Fitting a minibinder to an AsnC/Lrp ligand binding domain

The starting design is a 73-residue minibinder that lays its strand along the edge of a target sheet and rests its helices on the sheet's face. The target is a transcription regulator AsnC/Lrp ligand binding domain-containing protein from Nitrososphaerota. Every structure and outcome here is computed, not measured.

Target sequence: MQFVFIQGVLKPNMHSAFVLMNAELGKENHIVDEIKKIANVKEVYPVYGVYDVLMIIESDSMELLRETITSKVRKLDGIKSTLTMIIVKDQ

Starting design: SLSRKTKRHILIAIKVAERAYEQNPGNMPAVLYLLRLAAFLIENPGAGVEIIPDGEENRAEYDDVAEEVDALM

Co-folded model of the target and the binder:
């Protein structure tokens, strides 16, 4: 399986989400800086174009992962909208 | 086998990555993570994505991407 060489992002025992964000003009760097302070955030990148920020979040608790997105990220000044993609595994 | 819903989510991730790269090649770190999501879904057919658009403007942007993806399917 050639795709299995992609590691470290999606671990079997961790819950993950990718969050794309749109920001108010001039707030992009502030949002990135504040997101970096959140403990379970794995990566945050500025994005140029349609979206402004990509955040990758990882947690061993789905409840904590959802809480981080809804409570900590959504409360940040300057976020206009988000597109959250929560990875759901295994039947 | 991949469900139609999972195929749609894979295509959405790829389309978002493609648009990010076309807008600015400096988006490569974000592009690579979106492609890793797509690769994970291909490798794990029992997996899927819960997509939650939040905000009216983001709903419109998501619908535009989804419409383009649906035309490809």
């Amino acid at each position: 399986m050639q795709f299995v060489f992609i590691q470290g992002v999606l671990k079997p025992n961790m819950h993950s989400a990718f969050v794309l964000m749109n920001a108010e003009l001039g707030k992009e760097n502030h949002i990135v800086d504040e997101i970096k302070k959140i403990a379970n955030v794995k990566e945050v990148y500025p994005v140029y174009g349609v979206y402004d920020v990509l955040m990758i979040i990882e947690s061993d608790s789905m409840e904590l992962l959802r809480e981080t997105i809804t409570s900590k990220v959504r409360k940040l000044d300057g976020i206009k909208s988000t597109l959250t993609m929560i990875i759901v595994k295994d039947q | 086998s991949l469900s139609r819903k999972t195929k749609r989510h894979i295509l959405i991730a790829i389309k978002v990555a493609e648009r990010a790269y076309e807008q600015n090649p400096g988006n490569m770190p974000a592009v690579l993570y979106l492609l890793r999501l797509a690769a994970f879904l291909i490798e794990n057919p029992g997996a899927g994505v819960e997509i939650i658009p939040d905000g009216e403007e983001n709903r419109a942007e998501y619908d535009d991407v989804a419409e383009e993806v649906d035309a490809l399917m």

Binder G48, E50, I52 and D54 pair through their backbones with target V88, I86, T84 and T82, while Y33 and L37 of the binder's second helix cover target F18. Each trial is compared with the current lead, initially this design.

What happens with E43→L + D54→L + G55→Q? The trio is predicted to be very harmful. Binder E43 has no steady partner, D54 pairs with target T82, and G55 grazes target S81. The variant cannot be placed reliably, so its contacts offer no explanation.

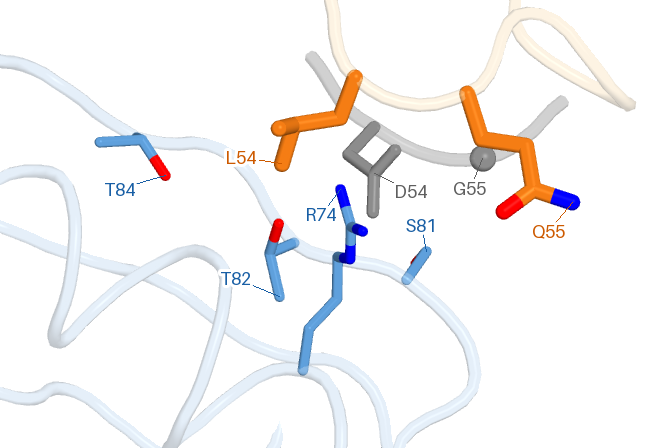
D54→L + G55→Q, overlaid on the earlier pose near target S81 and T82, with old side chains gray, new ones orange and target residues blue. Only one of the repeated predictions is pictured each time, with dashes for its possible hydrogen bonds; the text counts only contacts that most of the models share.

How does A20→I + Y33→A + A47→E fare? It is predicted to be very helpful and becomes the current lead. Alanine gives up the tyrosine's broad packing and its hydrogen bond to target E43. In the first helix, binder I20 brushes target L20, V47 and Y51, and on the strand, binder E47 gains a salt bridge to target K89. Less bulk may let the helix settle, but no swap can be credited alone.

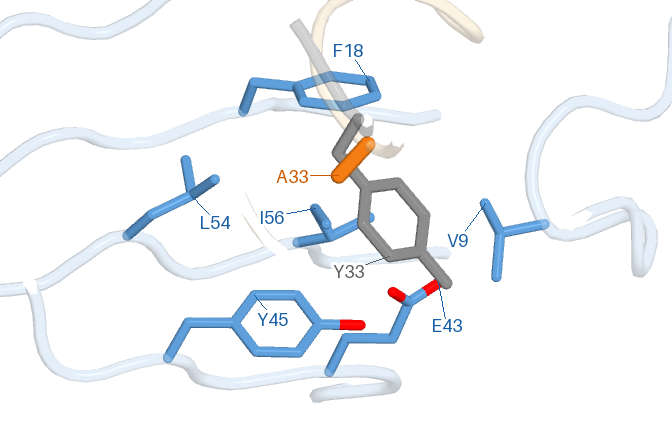
Y33→A beside target F18, E43 and Y45.

What about S3→Y + R36→W? This pair is predicted to be very harmful. Near the binder's start, tyrosine loses serine's hydrogen bond to target D90. In the second helix, tryptophan trades a salt bridge with target E43 for packing against target I6 and L10, apparently a poor exchange.

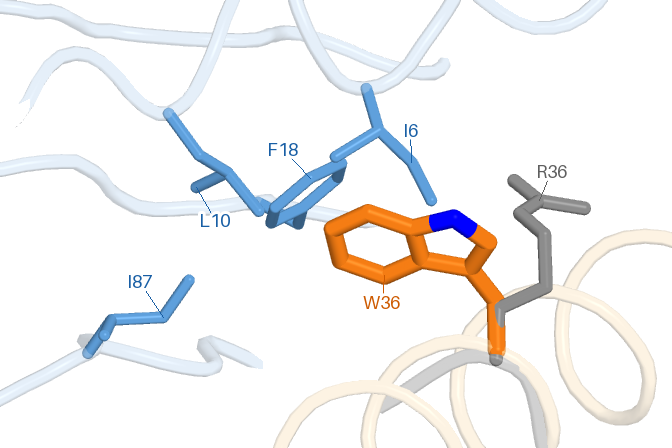
R36→W near target I6 and L10, with the old binder overlaid on the new pose.

Where does G48→M + E57→Y lead? The result is predicted to be harmful. Methionine keeps the strand pairing and leans on target V88 and D90, but binder S3 loses its bond to the latter, perhaps through crowding. The loop tyrosine meets target N22 and V50 while forfeiting a salt bridge to target K80.

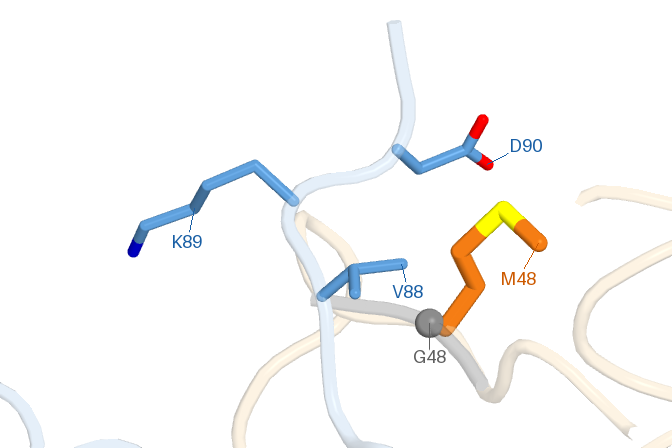
G48→M beside target V88, K89 and D90.

How do two aromatics, V49→Y + N58→F, perform? They are predicted to be harmful. Tyrosine reaches target I86, and phenylalanine packs widely but cannot keep asparagine's hydrogen bonds to target N22 and S81. Binder E50 and I51 also lose packing, suggesting a disturbed strand.

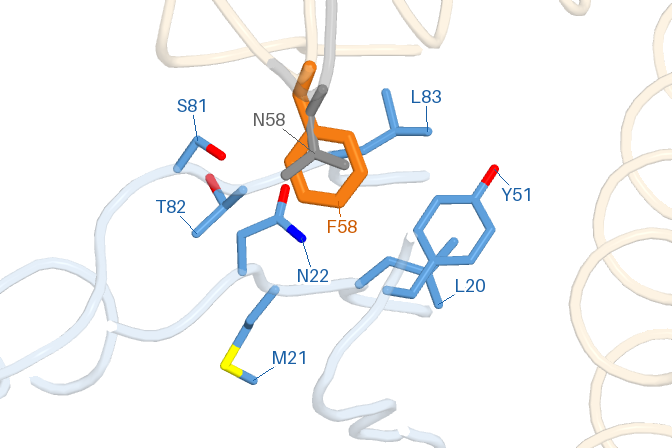
N58→F among target N22, Y51 and S81.

What follows from G48→I + N58→D? The combination is predicted to be very harmful. No dependable pose emerges. A branched side chain may crowd the pairing with target V88, or aspartate may bury a charge near target Y51 and L83.

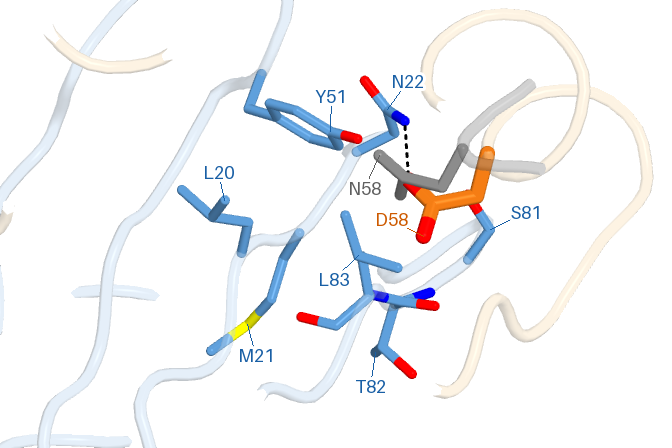
N58→D among target N22, Y51, S81 and L83.

And N24→D + L37→A + E61→I? These swaps are predicted to be very harmful too. The original residues touch target V47 and Y48, F18 and I87, and V50 and Y51, respectively. Shortening the leucine plausibly removes a hydrophobic anchor, but the variant's placement is too uncertain to tell.

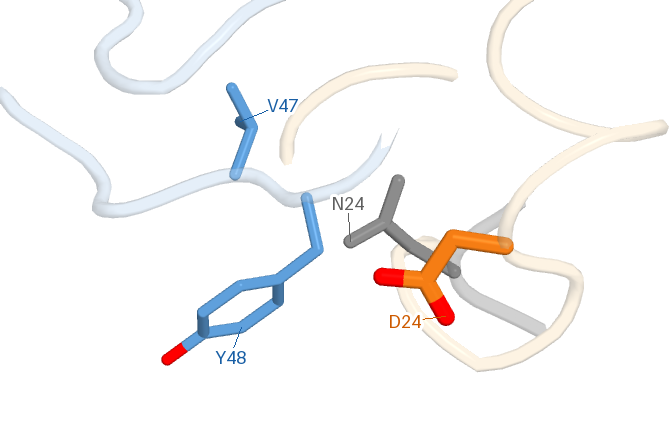
N24→D beside target V47 and Y48.

What does P29→D + D54→S do? It is predicted to be helpful, and both swaps join the current lead. Aspartate rests on target Y45 as proline does, and its charge may suit the start of the second helix. Serine keeps the backbone bond to target T82 but drops a salt bridge to target R74, which therefore seems dispensable.

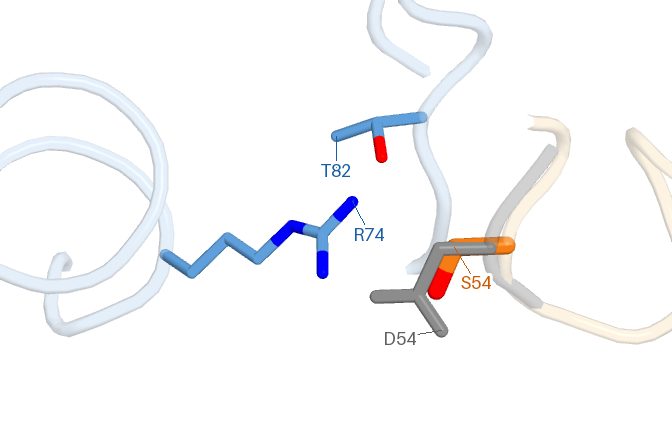
D54→S beside target R74 and T82.

How does the design take V16→S + P53→D + E57→K? The set is predicted to be very harmful. Serine loses the valine's light contact with target L20, Y51 and M85, and aspartate scarcely reaches target L83. Both put polar groups at a greasy surface, while lysine replaces the salt bridge to target K80 with a like charge.

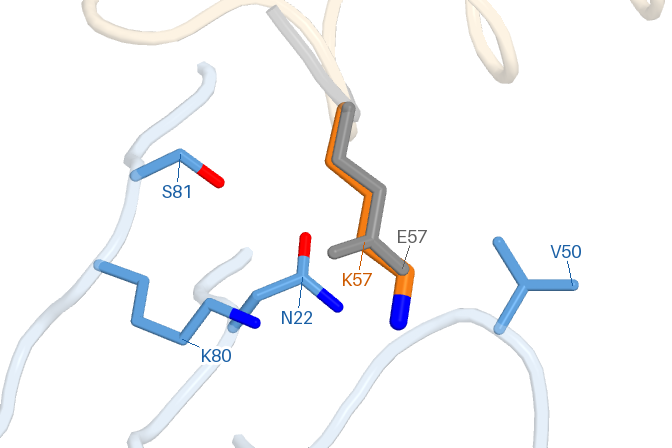
E57→K near target N22 and K80.

What comes of L37→F + E47→M? This trial is predicted to be very harmful. Phenylalanine meets the same target residues as leucine, F18, M85 and I87, so its rigid ring may only add strain. Methionine packs along target I87 to K89 but loses the salt bridge.

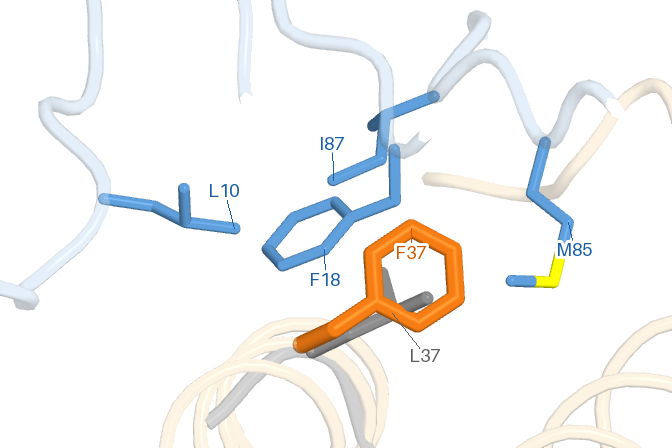
L37→F against target F18, M85 and I87.

Does V16→I + P53→F change anything? The pair is predicted to be helpful and enters the current lead. In the first helix, isoleucine turns a glancing touch on target L20 into packing. On the strand, phenylalanine takes over proline's contact with target L83. Both probably cover these nonpolar residues more fully.

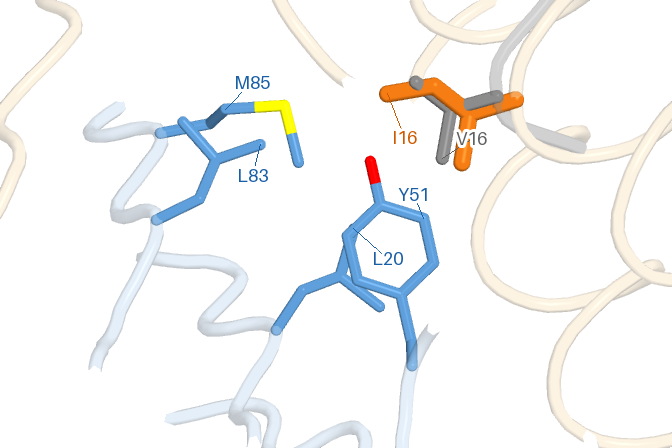
V16→I near target L20, Y51 and M85.

What is the effect of E47→K + I52→E + N58→I? It is predicted to be harmless, with no real gain, so the current lead stays. The salt bridge to target K89 goes, binder E52 gains bridges to target R66 and R74, and isoleucine replaces side-chain hydrogen bonds with wider packing. Gains and losses may cancel.

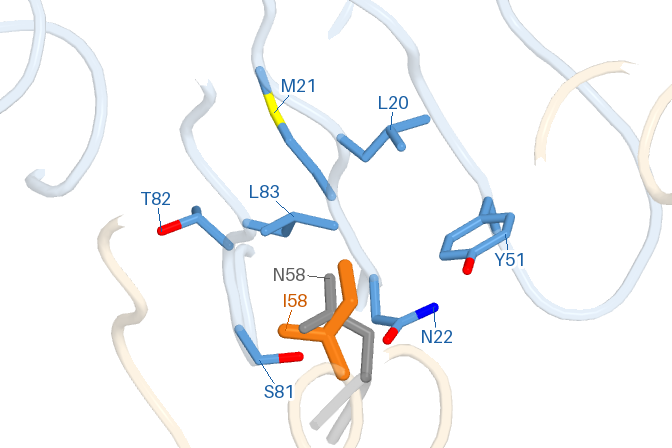
N58→I among target L20, N22, Y51 and L83.

How about A30→V + G46→D? Together they are predicted to be harmful. Valine shifts the second helix's contact from target L54 to Y45 and V47, and binder I20 loses its packing on the latter. Crowding may outweigh the loop aspartate's new salt bridge to target K89, or the loop may need glycine's flexibility.

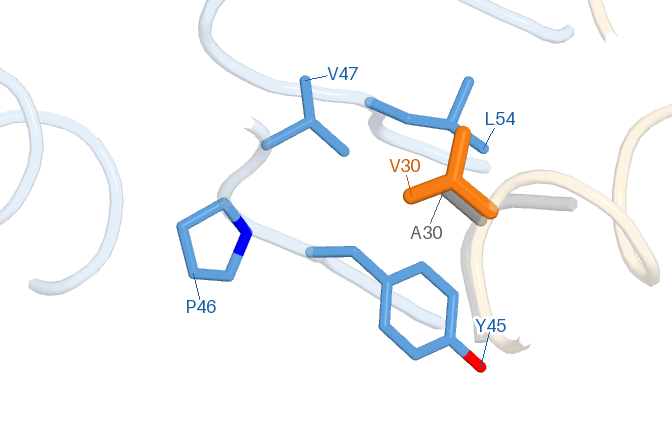
A30→V near target Y45, V47 and L54.

Where does D29→I + A30→S + E50→Q land? The change is predicted to be harmful. Isoleucine still meets target Y45, but polar serine only skims target L54. Glutamine reduces the salt bridge with target R66 to a hydrogen bond, giving up the charge attraction.

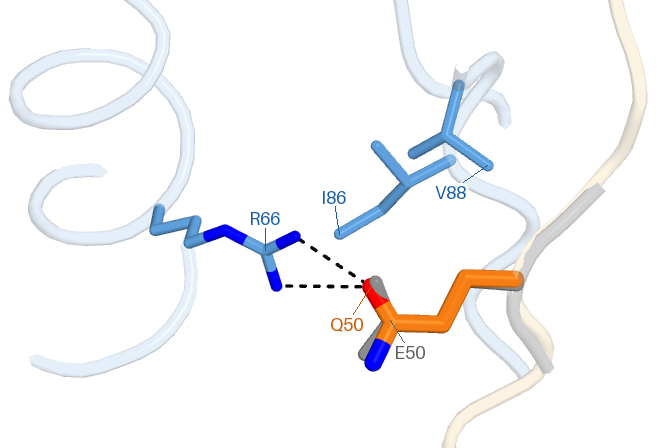
E50→Q beside target R66, I86 and V88.

What does G48→S + N58→I bring? The swaps are predicted to be harmless, leaving the current lead in place. Small serine preserves the backbone bond to target V88 and touches target D90. Isoleucine again seems to repay lost hydrogen bonds with packing.

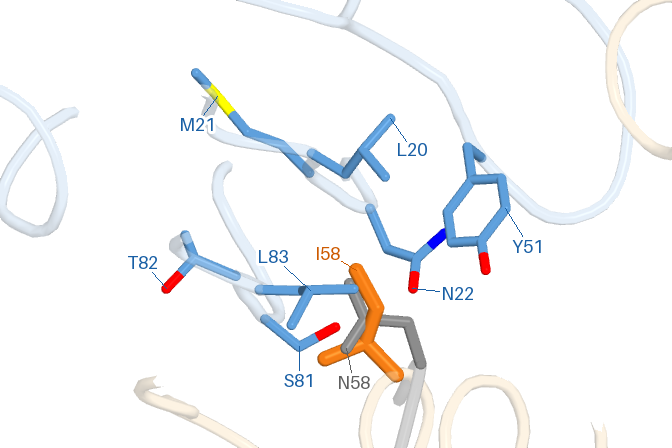
N58→I near target M21, Y51, T82 and L83.

How does T6→R + D29→M + A33→F turn out? It is predicted to be harmful. In the first helix, arginine loses threonine's hydrogen bond to target D90. Methionine stays on target Y45, and phenylalanine spreads across target F18, L54 and their neighbors. Binder I16, I20 and A30 each lose packing, as though the ring props the helices away.

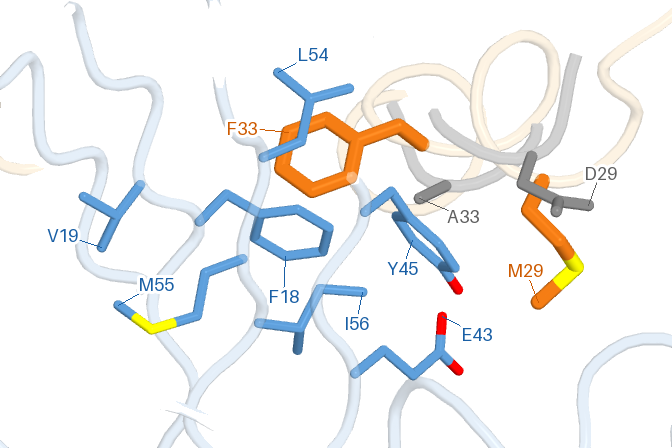
D29→M + A33→F over target F18, Y45 and L54.

Does Q23→E + I52→V matter? This pair is predicted to be harmless and is not kept. In the first helix, glutamate matches glutamine's contacts with target G49 and V50. Valine retains the bond to target T84, which needs only the backbone.

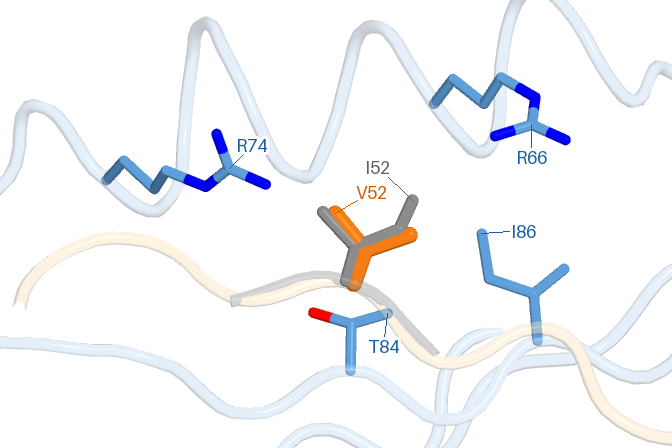
I52→V near target R66, R74 and T84.

What happens with I51→V + E57→G + N58→Y? The trio is predicted to be harmless, and the current lead stands. Shorter valine loosens contact with target M85, and glycine drops the salt bridge to target K80. Tyrosine may compensate by packing broadly and hydrogen bonding to target M21, N22 and V50.

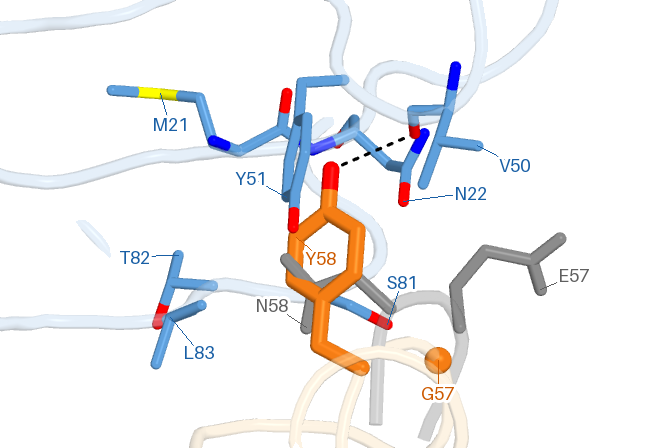
E57→G + N58→Y near target M21, N22, V50 and S81.

The best design of the series carries V16→I + A20→I + P29→D + Y33→A + A47→E + P53→F + D54→S and is predicted to be far better than the start.

Final design: SLSRKTKRHILIAIKIAERIYEQNPGNMDAVLALLRLAAFLIENPGEGVEIIFSGEENRAEYDDVAEEVDALM

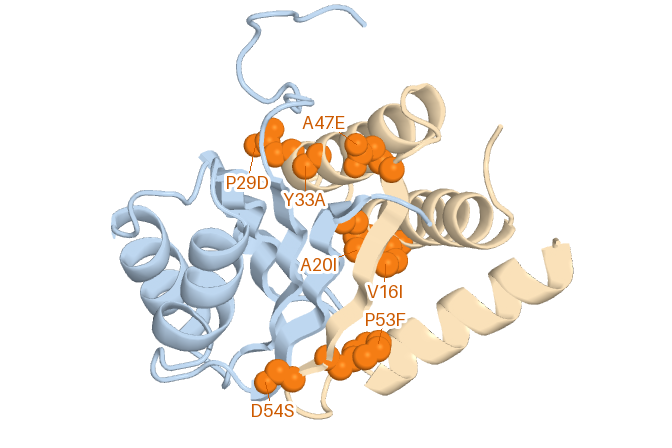
The final complex, with the target pale blue, the binder pale orange and side chains that differ from the start as orange spheres.

The predictions favor a binder strand paired through positions 48, 50, 52 and 54 with the target's edge, flanked by hydrophobic side chains at binder 16, 20, 37 and 53. They favor alanine at binder 30 and 33, and glycine or serine at 48. Around this core, the preferred design joins binder S3 and T6 to target D90, binder R36 to target E43, and binder E50 to target R66. Binder glutamates 47 and 57 meet target lysines but appear replaceable when other contacts compensate, and binder 58 accommodates asparagine, isoleucine or tyrosine.

Because the swaps come in groups, each preference is an inference. With that caution, the predictions argue against added bulk at binder 30, 33, 37 and 48, polar groups facing target L20 and L83, and giving up the hydrogen bonds to target D90.